Design review: an antibody Fv against Pasteurellaceae acetolactate synthase

The starting design is an antibody Fv that sits across a largely helical, positively charged face of acetolactate synthase from Pasteurellaceae and reaches onto an adjoining loop. All structures and binding outcomes here are computed predictions, and none has been measured.

Target: MKNYQISISAQWRPETLERILRVVRHRGFVAVDLQSRLENQQVKMELTVQSERALSLLTNQLTKLYGVTDVSVISDEN

Starting design: VH: QVQLVQSGAEVKKPGASVKVSCKASGYTFIRNNINWMRQAPGQGLEWMGWIKTFNGKPTYADKFQGRVTFTLDTSISTAYMELSRLRSDDTAVYYCARLADPERDMTGFDIWGQGTLVTVSS VL: DVVMTQSPLSLPVTLGQPASISCRSSQSLLEGGDDLDLHWYLQKPGQSPQLLIYEVSNRYSGVPDRFSGSGSGTDFTLKISRVEAEDVGVYYCMQDVNNRYTFGQGTKLEIK

Structure prediction before any mutation:
């Protein structure tokens, strides 16, 4: 089980956080820490997720999600 | 009805360019990314790349990098694929397809255009 | 680059009999986990491809339950419990690796 920290930038809509978290769950990752901030119609999230799966299964899918403009890896931990 | 309608067949000479259009209807165009594939006569499917319809950011298969360009006109819900410096082995049916919305707990290309035959002959 | 290998490439089947198509990835996306990024398409004669199975085992809307998918790691299988005339065409598996898609070579199913 590995922890990953990722940063996500997205256009804000009322459902943005729910959309992102649904993708996290669908790809088999568990969200264990979430911080989000709304600034000027943009949502910036720092998300800590856990999984045995490769992180690219999540980040690749988030990159495809409507409204998401950036996905980057901050760190990974054991 | 949800559909993708492509432009008609084209005949081109080697060295020319072709631009194929893919017009979406029946759904919100910017929610679903558009993928481009081709199929040479008697051959299998080959993925060429995709474009994120929300912001126009393309990803190209390595084989086509430098020869293909994906663009959008969101005002008419249309995606375009332009392939340059055509060769005879670019003769194929070109398809657009949308990626299923990740939010709906599914993936894969759920709607395909009808295909556009591009013939490159001297 | 990931290579998707299908077998058989040609599959003649007696009407009403079962059929099985294999798809093998040259490398696994995940060590020890399920692979969600494997899909199956059917291209009937003269038509565009259509989505048949997504994410290994889920039937797309309107796909008959005689179609089923299974597999994990590098090995995936599409099964048809009883082949019907409308099932004729070319079957493709497809995998997503790092936002790049790869198709298998196709399996042509014919009624013999």
């Amino acid at each position: 089980m590995k922890n990953y920290q990722i940063s996500i930038s997205a256009q804000w809509r009322p459902e943005t956080l729910e959309r992102i978290l649904r993708v996290v769950r669908h790809r088999g990752f568990v969200a264990v820490d979430l911080q989000s901030r709304l600034e000027n119609q943009q949502v910036k999230m720092e998300l800590t997720v856990q999984s045995e799966r490769a992180l690219s299964l999540l980040t690749n899918q988030l990159t495809k999600l409507y409204g998401v403009t950036d996905v980057s890896v901050i760190s990974d931990e054991n | 009805q949800v559909q993708l309608v492509q432009s008609g067949a084209e005949v081109k000479k080697p060295g020319a360019s072709v631009k194929v259009s893919c017009k979406a209807s029946g759904y919100t165009f910017i929610r679903n990314n558009i993928n481009w594939m081709r199929q040479a006569p008697g051959q299998g499917l080959e993925w060429m790349g995709w474009i994120k319809t929300f912001n126009g950011k393309p990803t190209y298969a390595d084989k086509f990098q430098g020869r293909v360009t994906f663009t959008l006109d969101t005002s008419i819900s249309t995606a375009y694929m332009e392939l340059s410096r055509l060769r005879s082995d670019d003769t194929a049916v070109y398809y657009c397809a949308r990626l299923a919305d990740p939010e709906r707990d599914m993936t894969g290309f759920d709607i395909w255009g009808q295909g556009t035959l591009v013939t490159v002959s001297s | 680059d990931v290579v998707m290998t299908q077998s058989p490439l040609s599959l003649p089947v007696t009407l009403g009999q079962p059929a099985s198509i294999s798809c093998r990835s040259s490398q696994s996306l995940l060590e020890g986990g399920d692979d969600l990024d494997l899909h199956w398409y059917l291209q009937k004669p003269g038509q565009s491809p259509q989505l048949l199975i997504y994410e290994v085992s889920n039937r797309y809307s309107g796909v008959p339950d005689r179609f089923s998918g299974s597999g994990s790691g590098t090995d995936f299988t599409l099964k048809i419990s009883r082949v019907e005339a409308e099932d004729v065409g070319v079957y493709y598996c497809m995998q997503d690796v790092n936002n790049r898609y790869t198709f298998g070579q196709g399996t042509k199913l014919e009624i013999k």

Numbering runs sequentially along each chain. Binder residues are marked heavy or light, and all others are the target's.

Target K64 is surrounded: heavy L99 lies against it, light D96 forms a salt bridge, light Y101 makes a hydrogen bond, and heavy N33 bonds to its backbone. Next to it, heavy I30, R31 and F54 gather around target Y66, while heavy K52 hydrogen-bonds to the backbone of target T63, L65 and V68. Further salt bridges join heavy E103 to target R19 and light D37 to target R27. Each variant is compared with its parent, the best design so far.

The first variant, heavy D105I, is predicted to bind about as tightly as the parent. The CDR-H3 aspartate rests against target H26, whereas isoleucine finds no lasting partner. New contacts elsewhere, including a hydrogen bond from light D37 to target Q61, may offset the loss. The swap is not kept.

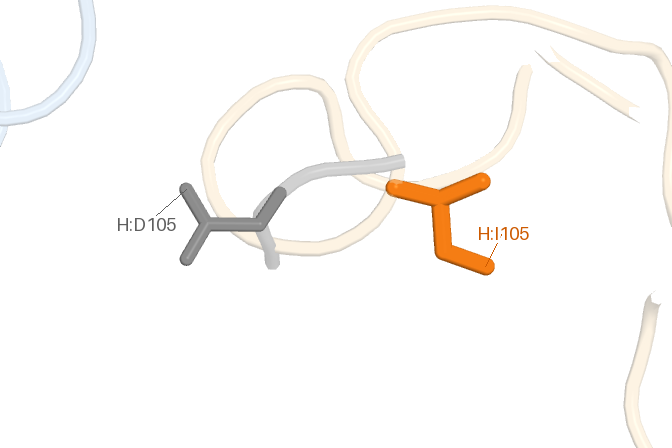
Heavy D105I, with the old binder overlaid on the new pose, shows the old side chain in gray and the new in orange, with no target residue (otherwise blue) near enough to draw. Throughout, dashed lines are the polar contacts of just the one model drawn; some don't hold up in repeat predictions, and the text doesn't count them.

For light D96W, the modelled interface binds much as before. This CDR-L3 swap trades the salt bridge to K64 for an aromatic ring lying against N60 and K64, and light D37 loses its bridge to R27. The added surface contact plausibly makes up for the lost charge pairs, and the parent stays.

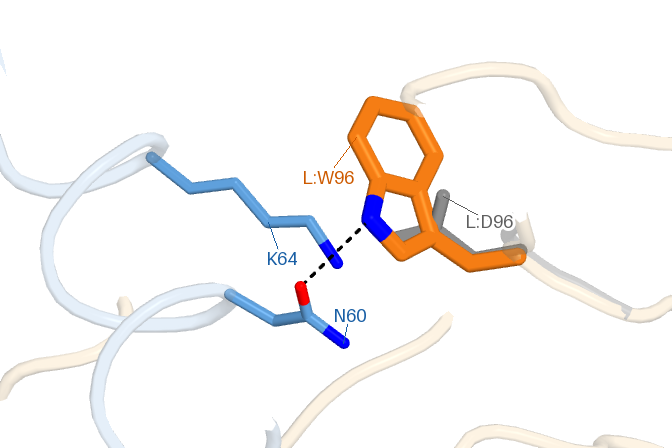
Light D96W is shown beside target N60 and K64, with the old binder overlaid on the new pose.

The light D96F variant's predicted binding also parallels the parent's. Phenylalanine meets the same residues as tryptophan and gives up the same salt bridges, suggesting that either an acid or a ring can serve here. The aspartate remains.

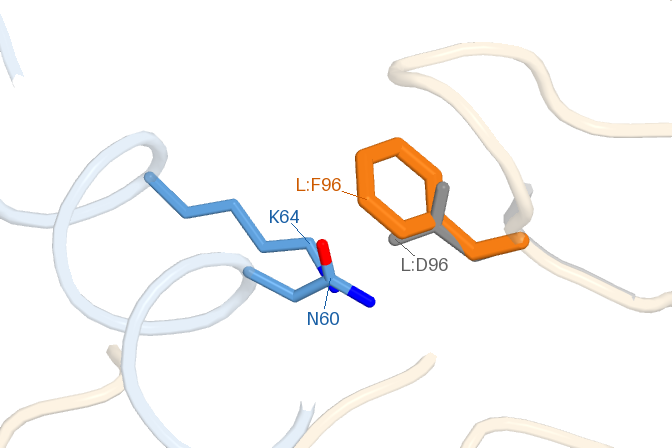
Light D96F is shown beside target N60 and K64, with the old binder overlaid on the new pose.

For heavy N33E + light E55H, predicted binding is down. In CDR-H1, glutamate still touches K64 but loses asparagine's hydrogen bond to its backbone, and heavy K52 lets go of target L65. The histidine in CDR-L2 gains a hydrogen bond to R27. The lost backbone bonds may outweigh that gain, though the swaps cannot be judged separately. Both are dropped.

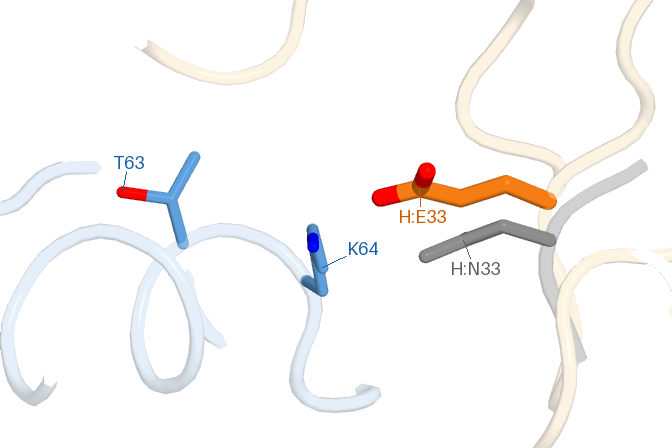
Heavy N33E is shown with target T63 and K64.

Heavy D101S yields a binder expected to be about as tight as the parent. The CDR-H3 aspartate only grazes target L65, and serine makes no steady contact. Neighbouring heavy P102 comes away from K64 and L65 at little apparent cost. The parent is retained.

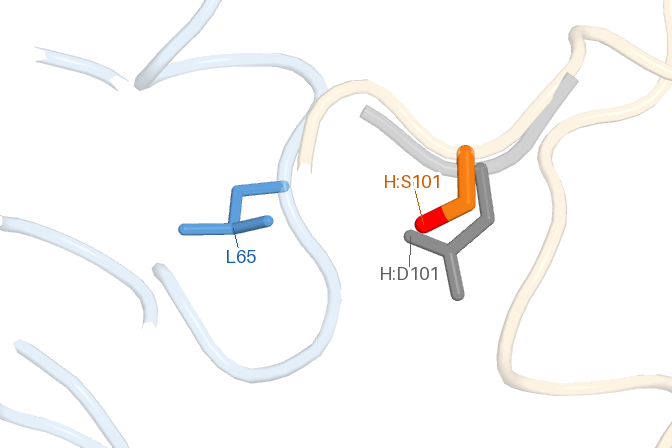
Heavy D101S is shown with target L65.

With heavy R31G, the modelled interface binds far worse. The CDR-H1 arginine lies against Y66, which glycine scarcely reaches, and the links from heavy K52 to L65 and light D37 to R27 also go. Covering the tyrosine seems to matter more than relieving the like charge near target R19, and glycine may also loosen the loop. Arginine stays.

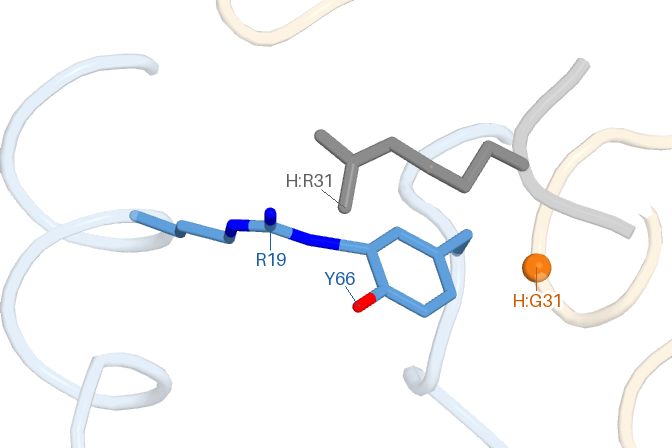
Heavy R31G is shown with target R19 and Y66.

The heavy D105E variant outperforms the parent in predicted binding. Glutamate keeps the contact with H26 and adds a hydrogen bond to it, probably because the extra methylene brings the carboxylate within reach of the histidine ring. This variant becomes the parent.

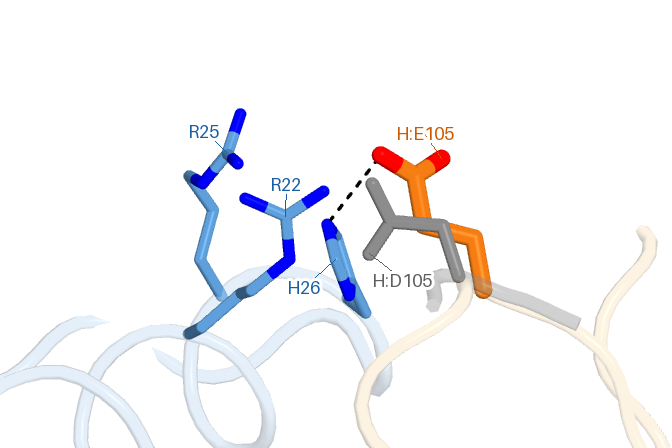
Heavy D105E is shown with target R22, R25 and H26.

The prediction for light D37L + light N99E is that binding falls. Leucine in CDR-L1 cannot keep the salt bridge to R27 and only brushes L57 and N60. In CDR-L3, the parent's asparagine touches N60 and hydrogen-bonds to K64, while glutamate bonds to T63 instead. Either loss could be responsible, and neither swap is kept.

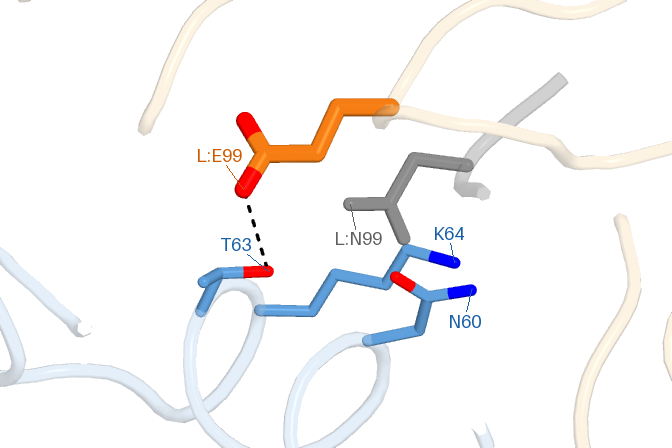
Light N99E is shown with target N60, T63 and K64.

Heavy T53I gives a binder computed to hold about as tightly as the parent. Neither side chain at this CDR-H2 position engages the target steadily, which fits the unchanged result. Threonine stays.

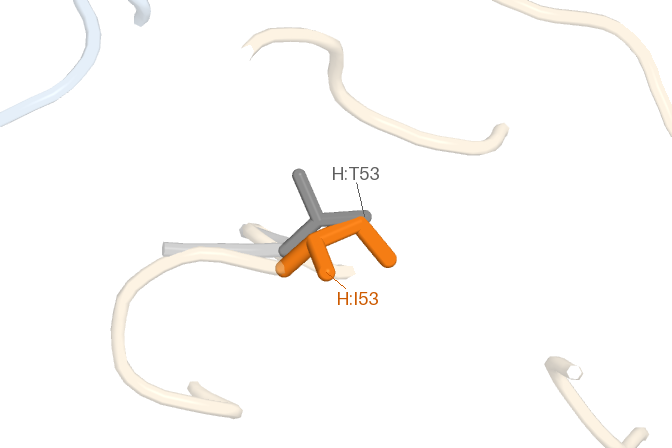
Heavy T53I is shown with no target residue near enough to draw.

For heavy R31G + heavy A100L, the interface is predicted to bind far worse. Glycine again gives up most of the contact with Y66, while the CDR-H3 position has no steady partner as alanine or leucine. Since heavy R31G alone causes a large drop, it is the likely cause here. The pair is discarded.

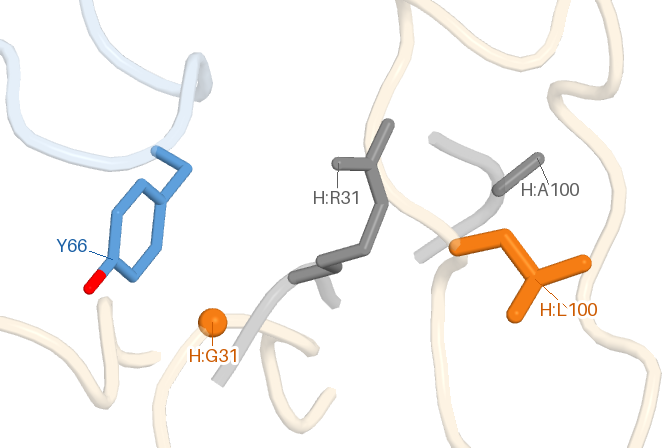
Heavy R31G + heavy A100L is shown with target Y66.

The light N99K variant's modelled binding underperforms the parent's. Lysine settles against T63, abandoning the contact with N60 and the hydrogen bond to K64. Glutamate makes a similar move despite its opposite charge, so asparagine's size and hydrogen bonding probably matter more than charge. It is retained.

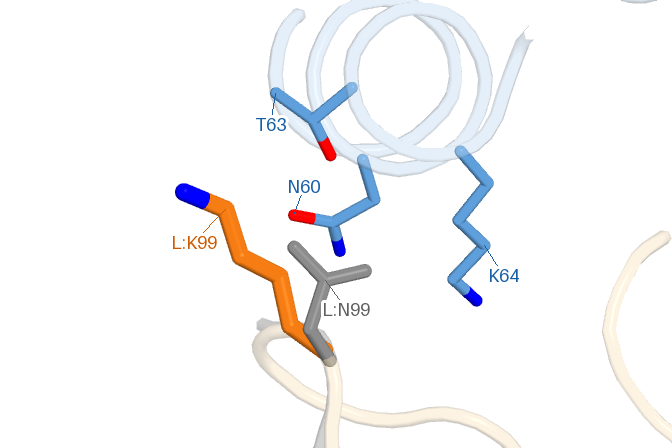
Light N99K is shown with target N60, T63 and K64.

For heavy L99E, computed binding is up. Glutamate in CDR-H3 lies along K64 as leucine does and adds a salt bridge, apparently suiting both the lysine's hydrocarbon stem and its charged tip. Light N98 also gains a hydrogen bond to target N60. This becomes the parent, carrying heavy D105E with it.

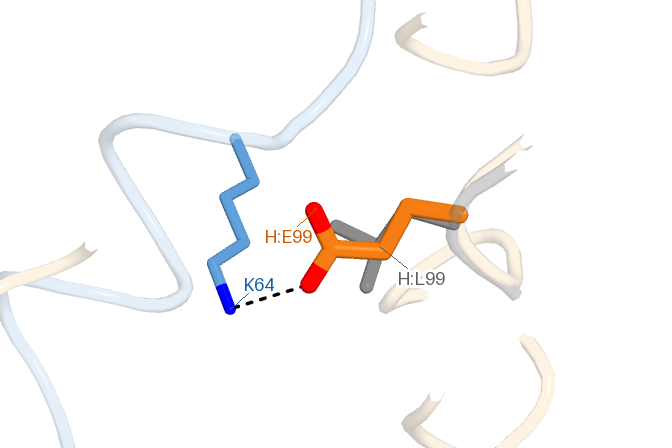
Heavy L99E is shown with target K64.

Heavy N33E + light G33H produces a far looser predicted binder than the parent. The CDR-L1 position has no steady target contact before or after, while the glutamate again forfeits the bond to the K64 backbone. Unlike an amide, a carboxylate cannot donate a hydrogen bond, which makes heavy N33E the main suspect, although it is never tested alone. Neither swap goes forward.

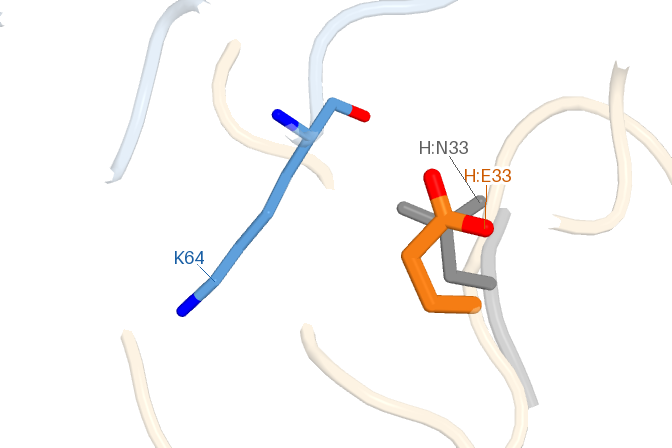
Heavy N33E is shown with target K64.

With heavy F54L, the modelled interface binds far worse. Leucine in CDR-H2 still reaches Q11 and G67 but loses Y66. The pose shifts, heavy I30 also leaves Y66, and like charges draw together, heavy R31 near target R13 and heavy E103 near target E15. The aromatic ring appears to help seat the whole binder, and it stays.

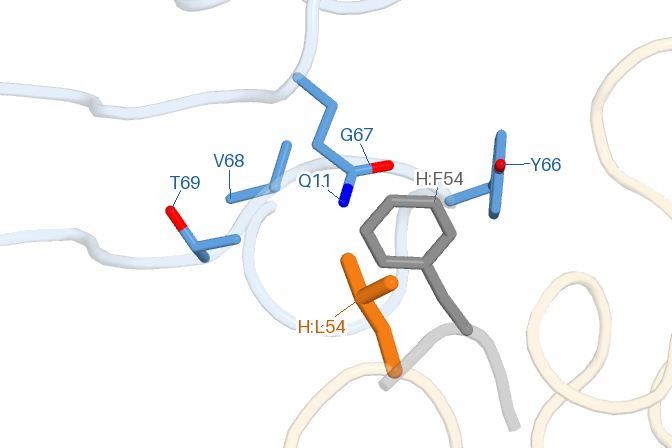
Heavy F54L is shown with target Q11, Y66, G67, V68 and T69.

The heavy E103A + light L36M variant is predicted to outperform the parent. Alanine in CDR-H3 still touches R19 but surrenders glutamate's salt bridges to R19 and R22. Heavy D101 now pairs with target R19, and heavy R31 with target E15, though it also nears target R13. In CDR-L1, methionine reaches R27 and R53, where leucine has no steady contact. The gain could come from this new contact, the rearranged charges or both, and the swaps are kept together.

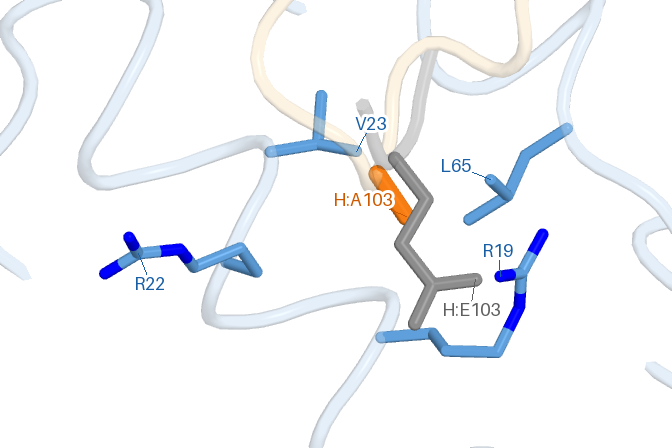
Heavy E103A is shown with target R19, R22, V23 and L65.

The best design overall carries heavy L99E + heavy E103A + heavy D105E + light L36M. It is predicted to bind far better than the start, and its interface is modelled with confidence.

Final design: VH: QVQLVQSGAEVKKPGASVKVSCKASGYTFIRNNINWMRQAPGQGLEWMGWIKTFNGKPTYADKFQGRVTFTLDTSISTAYMELSRLRSDDTAVYYCAREADPAREMTGFDIWGQGTLVTVSS VL: DVVMTQSPLSLPVTLGQPASISCRSSQSLLEGGDDMDLHWYLQKPGQSPQLLIYEVSNRYSGVPDRFSGSGSGTDFTLKISRVEAEDVGVYYCMQDVNNRYTFGQGTKLEIK

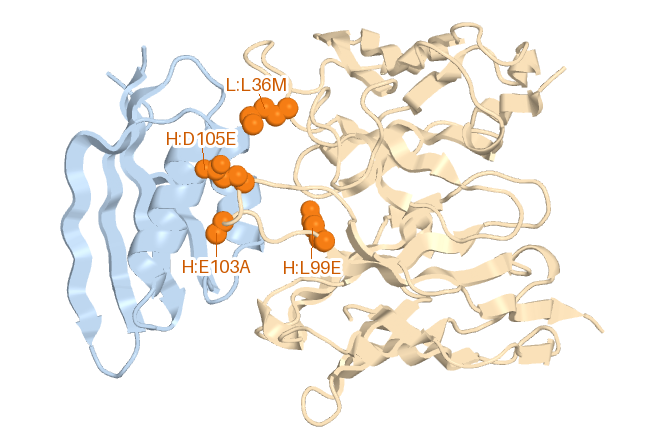
The whole final complex is shown with the target in pale blue, the binder in pale orange and the side chains that differ from the start as orange spheres.

The predictions favor a binder that covers target Y66 and surrounds target K64 with polar partners. At Y66, that means an aromatic ring at heavy 54 and a substantial side chain such as arginine at heavy 31, with heavy K52 holding the nearby backbone. At K64, it means glutamate at heavy 99 and asparagines at heavy 33 and light 99, while light 96 accepts an acid or a ring. Toward target H26 and R27, they favor glutamate at heavy 105, probably an acid at light 37, and methionine at light 36 when paired with alanine at heavy 103.

They argue against trimming the side chains around Y66 or replacing those asparagines with longer, charged residues. Although this face of the target is positive, an added acid seems to help only where it preserves the existing contact and adds a bond to it.